The target is UPF0102 protein U2P91_02715, from Eubacteriales: MKTHNLKKGKAGEALAVTFLENINHRICQMNYKKPSGEIDLITQDGDTLVFVEVKYRKNLDYGYPREAVNRAKQKRIAKTALWYLKEKQLDDVSVRFDVIEIYYGLDGEQVINHFENAFSF

The starting design is a 68-residue minibinder: DIEEAIAEIMDDLMDIDEELYYEEQEVKEEEDGDEEKIEELKEMREVIDELIDILLPFFGLNYRIPKR

Computed backbone of the complex, before any changes:
Amino acid sequence: MKTHNLKKGKAGEALAVTFLENINHRICQMNYKKPSGEIDLITQDGDTLVFVEVKYRKNLDYGYPREAVNRAKQKRIAKTALWYLKEKQLDDVSVRFDVIEIYYGLDGEQVINHFENAFSF
Amino acid sequence: DIEEAIAEIMDDLMDIDEELYYEEQEVKEEEDGDEEKIEELKEMREVIDELIDILLPFFGLNYRIPKR
């Protein structure tokens, strides 16, 4: 098992994309950056625009993804999401914030956990 | 409508923050960049960011404002 995890990486984002497409999300944008912050993935799930944070879990003892995204980061994601909505001129759109957590099992098998509506405002 | 008024204020604050950001970058890229001006712009952005934080609970991302 890897003992050093990055908060996100290109490989983790690719796994998250495959996972989300398998459950019928359409990928709208990757790595959306503004001065306010960064959003890893933006997808469409039916009528809902979904802002996704992708994380590697550092330790199997921490199974609570909402605790892994602190309030300061939640605010940065929210401000950046507002920029996306403004930039794309999207009004009257339902939105949601999800977390995808990735870790490796003992045999090197990758595990993906998806937490819908992981935080709101 | 109060909710619409708050949304318009939020939109304006976001525009101001963006303008201050780009002005800060322009001053930084000048040959004799003005450190005092850069710090002034950063301080102004901090105030704007704090105002946005205060308004965020009143601007629900699960709702969009009705059409203009």

The site on the target includes a helical face, where A78, L82, W83 and L85 lie among the basic residues R71, K75, K79 and K86. Strand residues S94, V95 and F97 and loop residues P35, L90, D91, V93 and F121 complete it. The binder meets this surface with two helices and a C-terminal loop, and all mutations are in the binder. Every structure and binding effect described here is computed rather than measured.

Step 1, D53N+L56E+R64A, gives a poorer predicted binder than the starting design, which remains the current lead. In helix 2 of that design, D53 forms a salt bridge with target K79, and L56 rests against target K75, A78 and F121. Loop residue R64 only grazes the site. The variant cannot be placed reliably, so its contacts are unknown, but removing a paired charge and putting a carboxylate beside nonpolar groups are both plausible costs.

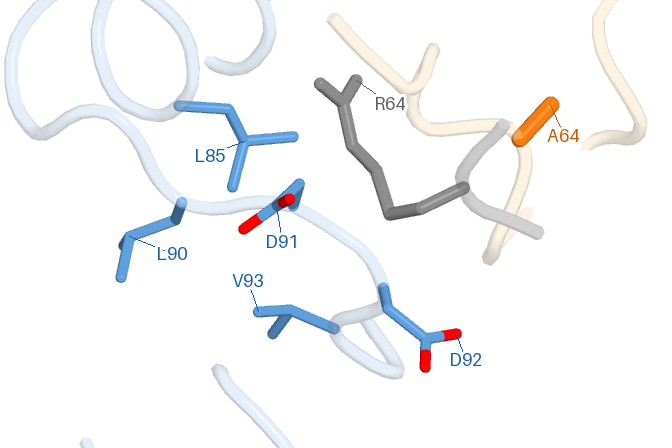
R64A near target L85, L90, D91, D92 and V93, with the variant overlaid on the earlier pose (old side chain gray, new orange, target blue). Here and below, any dashes link polar atoms that lie close in one sampled model; the text follows the consensus of the predictions, so the two can differ.

Step 2, R64F+K67M+R68E, yields a comparable predicted binder and is not kept. In the current lead, these loop residues contribute little: R64 and K67 skim the surface around target D91, and R68 has no lasting partner. That may explain the tolerance, although this variant's pose is also uncertain.

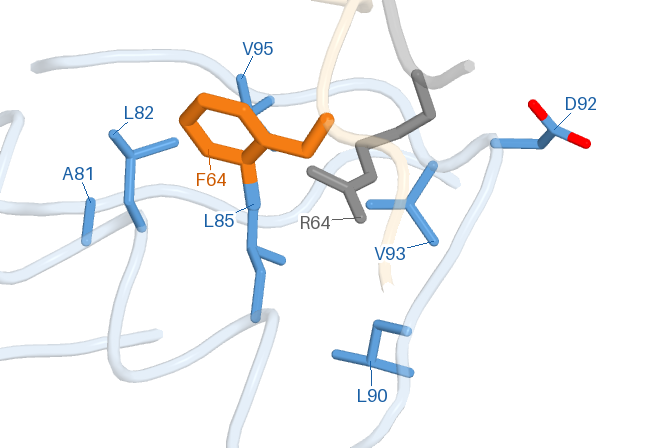
R64F with target A81, L82, L85, L90, D92, V93 and V95.

With D11F+M14L+Y63P, step 3 produces a better predicted binder, which becomes the current lead. In helix 1, position 11 trades a salt bridge with target K86 for packing against L82 and K86, while binder L14 keeps target W83 but leaves L82. In the loop, P63 meets target L85, V95 and F121, where tyrosine had no stable contact. The pose shifts, and binder L61 exchanges its packing for a backbone hydrogen bond with target V95. New nonpolar contact probably helps, but no single mutation can be credited.

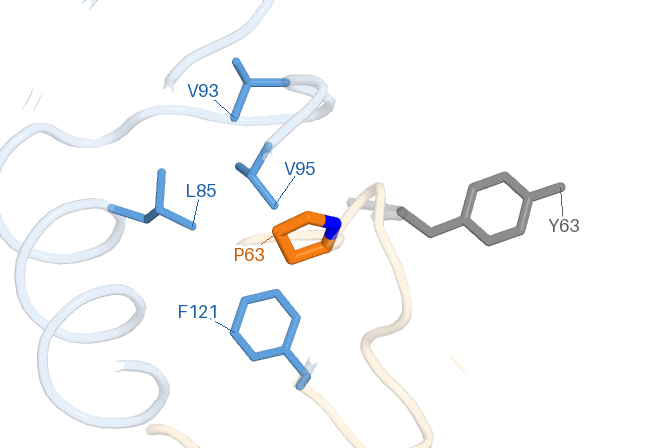
Y63P with target L85, V93, V95 and F121.

Step 4 adds E3R+E4K+D53E, and the result is a better predicted binder that is carried forward. R3 and K4, at the start of helix 1, only brush target D91, though positive charges may suit that acidic neighbor better than glutamates did. Binder D53 had paired with target K75 and K79, whereas E53 holds only K75. The pose moves again, pairing binder D17 with target K79 but also bringing binder R45 near that like charge. These mixed changes do not clearly explain the gain.

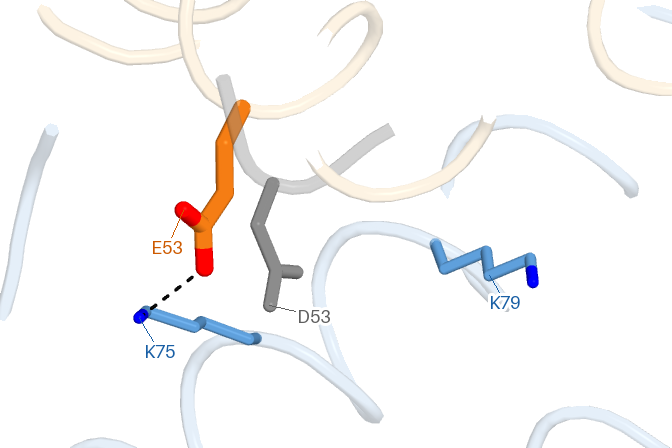
D53E with target K75 and K79.

In step 5, A7I+F11L+L61I makes a far poorer predicted binder and is discarded. Binder L61 had nestled against target L82, V95 and F97, but I61 scarcely reaches F121. I7 loosens the contact with target D91, and L11 touches target L82 and K86 instead of L85 and K86. Lost loop packing is a likely contributor, perhaps because isoleucine branches closer to the backbone and fits differently.

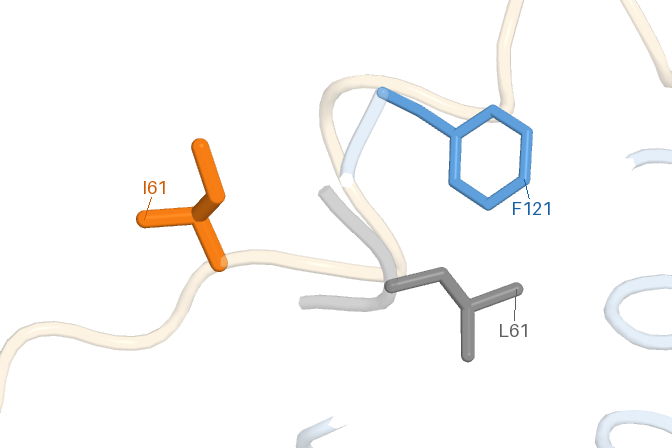
L61I beside target F121, with the old binder overlaid on the new pose.

Step 6, A7L+L56F+F59S, gives a better predicted binder and sets the new current lead. At position 56 in helix 2, leucine had touched target L82 and F121, while phenylalanine reaches V95, F97 and F121. An aromatic ring plausibly suits this partly aromatic patch. S59 gives up the packing of F59 on target L82, L85 and D91, and L7 maintains contact with D91. Binder E53 also gains a salt bridge to target R71. The separate contributions are unresolved.

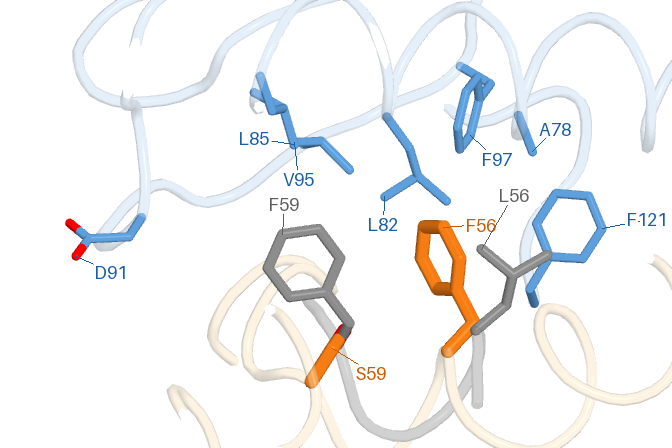
L56F+F59S with target A78, L82, L85, D91, V95, F97 and F121.

The step 7 variant, E18M+D49S+R64D, is neither a better nor a poorer predicted binder, so the current lead stands. M18 in helix 1 preserves packing on target W83 and adds P35. S49 in helix 2 replaces a salt bridge to target K79 with a hydrogen bond, and D64 loses a marginal contact with target S94. The effects may be small or may cancel.

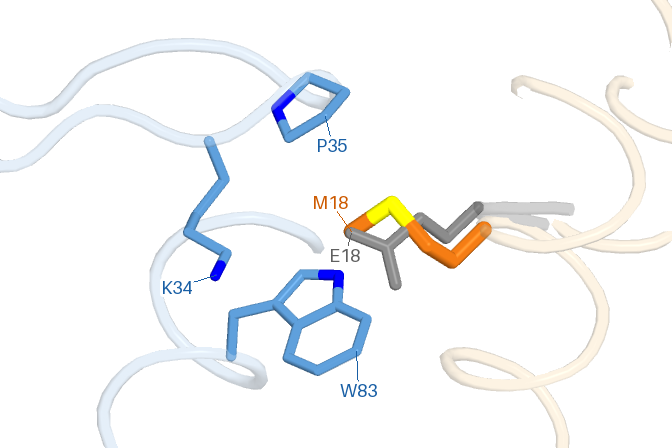
E18M with target K34, P35 and W83.

Step 8 tests M10F+E18K+L61Y, a far poorer predicted binder that is dropped. F10 and K18 retain their respective target partners, L82 and W83. Y61 spreads beyond target L85 and V95 to L82, D91 and V93, and hydrogen bonds to the L90 backbone. Meanwhile, binder F11 loses target L82 and L85. The larger loop residue may displace F11, and an added lysine may be unwelcome near this basic face.

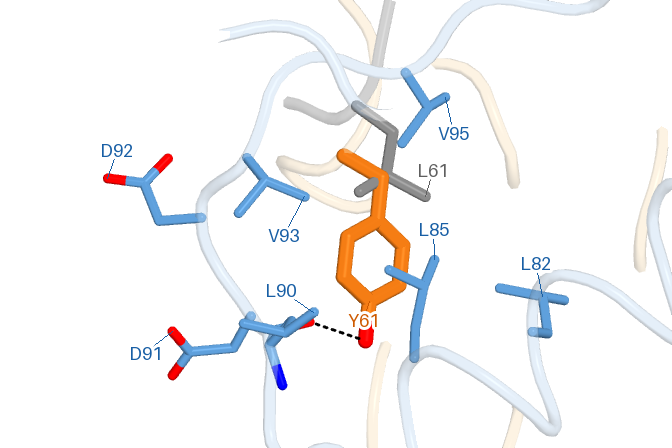
L61Y with target L82, L85, L90, D91, D92, V93 and V95.

M10E+D17F+F56Q, in step 9, also gives a far poorer predicted binder than the current lead. Q56 touches target L82 in place of the V95, F97 and F121 patch. F17 in helix 1 abandons the salt bridge with target K79 for packing on P35 and S36, and E10 sets a charge against target L82. Each change could be costly, since polar groups now face a leucine while a lysine loses an acidic partner.

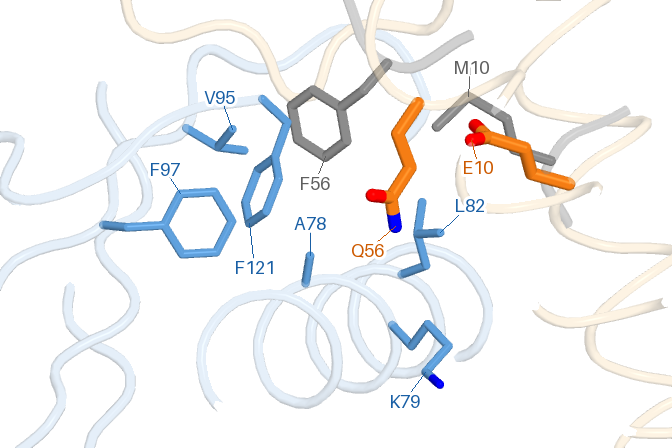
F56Q+M10E with target A78, K79, L82, V95, F97 and F121.

Step 10, F11I+D15E+R64N, results in a poorer predicted binder and is not retained. I11 still contacts target L82 and K86 but no longer reaches L85. E15 in helix 1 conserves the salt bridge with target K86, and position 64 remains peripheral. The shorter reach at position 11 is the most apparent explanation, though it is not isolated.

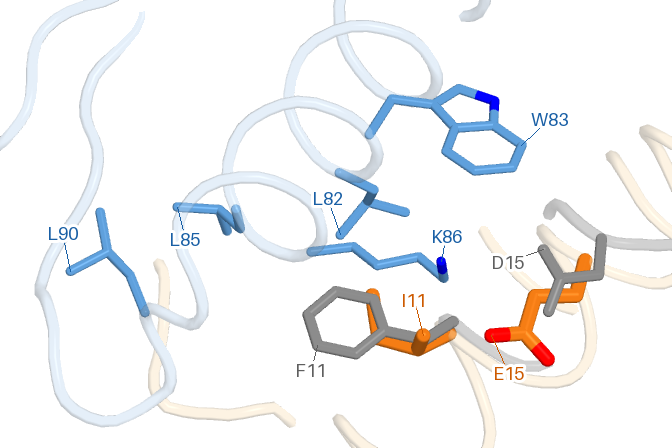
F11I+D15E with target L82, W83, L85, K86 and L90.

In step 11, F11A+D15N+G60D yields a far poorer predicted binder, leaving the current lead unchanged. A11 keeps only target K86, losing both L82 and L85. N15 reduces the salt bridge with K86 to a hydrogen bond, while D60, like the glycine before it, just grazes target V93. Helix 1 appears to suffer from losing nonpolar coverage and charge pairing together.

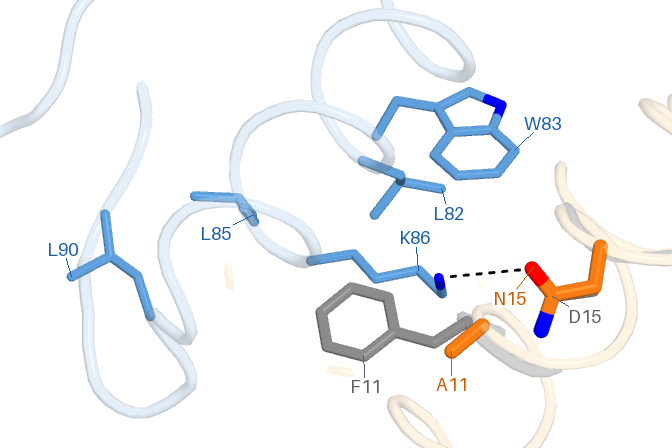
F11A+D15N with target L82, W83, L85, K86 and L90.

Step 12 introduces F11Y+L14Q+N62F, and this far poorer predicted binder is set aside. Y11 hydrogen bonds to the backbone of target L90 but leaves L85. Q14 bonds to the backbone of target K79, placing a polar side chain against L82 and W83. F62 packs against target V95 and F97 at the expense of a hydrogen bond to the F121 backbone, and binder D17 loses its salt bridge to target K79. The new hydrogen bonds may not repay the cost of removing polar groups from water.

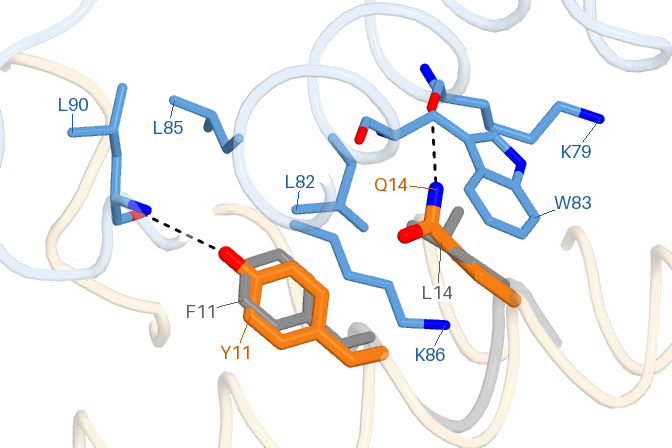
L14Q+F11Y with target K79, L82, W83, L85, K86 and L90.

E18P+Y22R+L61F makes the step 13 variant a far poorer predicted binder, and it is not kept. P18 still touches target W83, but proline lacks a backbone amide hydrogen and may distort helix 1. R22 loses a faint contact with target P35, and nearby binder residues D17 and Y21 lose their packing on target K79 and P35, respectively. F61 adds contacts with target L82 and V93, yet, as with tyrosine, the broader footprint comes without an overall gain.

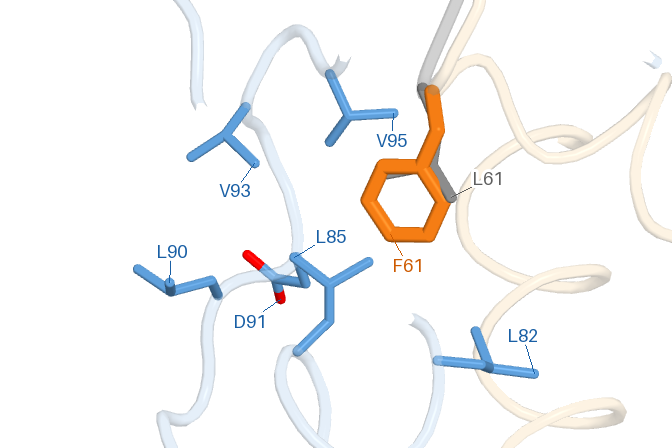
L61F with target L82, L85, L90, D91, V93 and V95.

Step 14, F11D+E18M+F56L, is a far poorer predicted binder than the current lead. D11 leaves target L82 and L85 and hardly meets K86. L56 contacts target K75, A78 and F121, giving up V95 and F97, while M18 adds target K34 and P35 to W83. Because E18M was tolerated in step 7, the loss of one or both aromatic rings is the likelier cause.

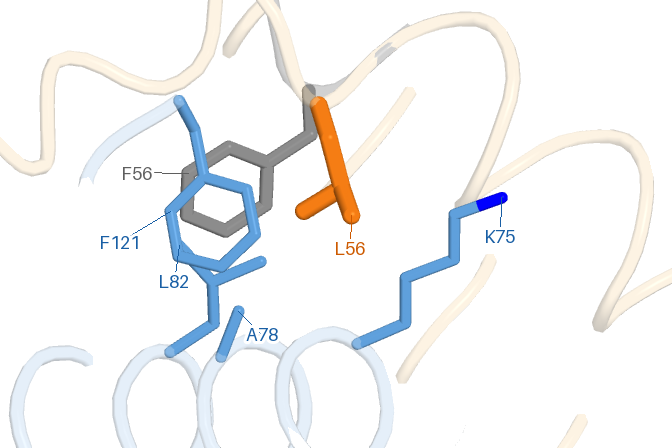
F56L with target K75, A78, L82 and F121, the old binder overlaid on the new pose.

Step 15 combines D17N+P63S+R64K and gives a poorer predicted binder, which is dropped. Neutral N17 cannot form the salt bridge with target K79 and retains little contact with it. S63, like proline, only skims target S94 and V95, and K64 has no persistent partner. Binder F56 also loses target V95. The missing charge pair is a plausible cause, and a more flexible loop may add to it.

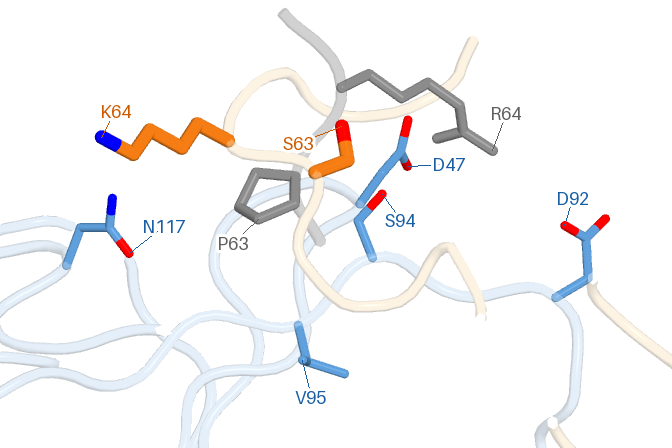
P63S+R64K with target D47, D92, S94, V95 and N117.

In step 16, E18M+E24I+E30S produces a roughly equivalent predicted binder, and the current lead is retained. M18 again adds target P35 to its contact with W83, while positions 24 and 30 make no consistent target contact before or after mutation. Together with step 7, this suggests that glutamate and methionine serve about equally at position 18.

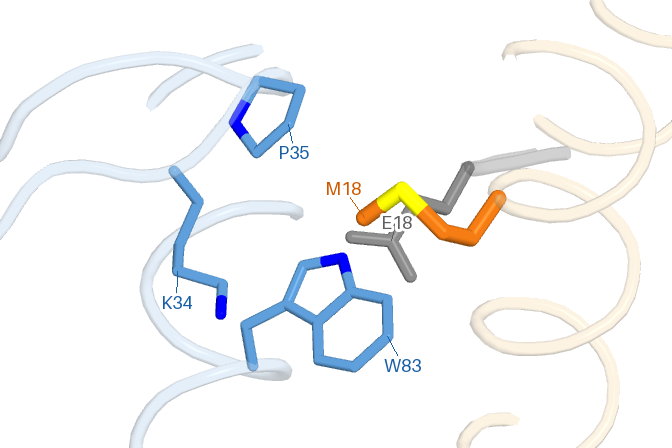
E18M with target K34, P35 and W83.

The best design overall comes from step 6 and carries E3R+E4K+A7L+D11F+M14L+D53E+L56F+F59S+Y63P. It is a far better predicted binder than the starting design, and its interface is modelled with confidence.

Its sequence is: DIRKAILEIMFDLLDIDEELYYEEQEVKEEEDGDEEKIEELKEMREVIDELIEILFPFSGLNPRIPKR

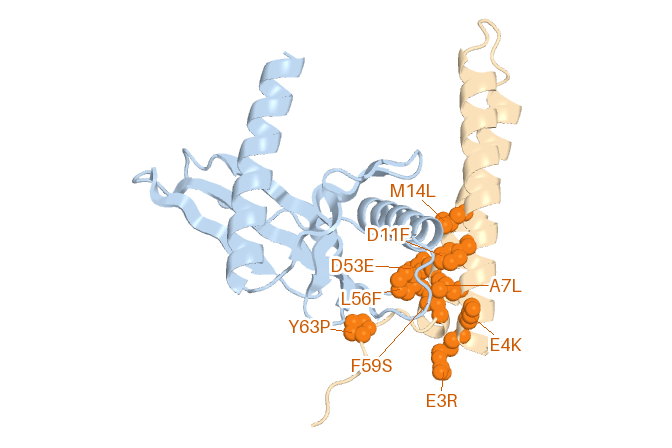
The final complex, with the target pale blue, the binder pale orange and side chains that differ from the start as orange spheres.

The predictions favor a nonpolar center bordered by acidic residues, although the role of each position is inferred from combined mutations. Phenylalanine is preferred at binder position 11, over target L82, L85 and K86, and at position 56, against target V95, F97 and F121. Nonpolar M10 and L14 cover the area around target L82 and W83. Leucine suits position 61, where it contacts target L85 and V95, and hydrogen bonds from binder L61 and N62 tie the loop to the target backbone. Around this center, binder D15 pairs with target K86, D17 and D49 with target K79, and E53 with target R71 and K75.

The predictions disfavor combinations that shrink or add polarity to binder positions 11 and 56, put polar groups at 10 or 14, or remove the charge at 15 or 17. The same holds for isoleucine or an aromatic ring at 61, and for lysine or proline at 18. Extra contacts or hydrogen bonds do not appear to improve predicted binding when they come at the expense of the central packing and its surrounding salt bridges.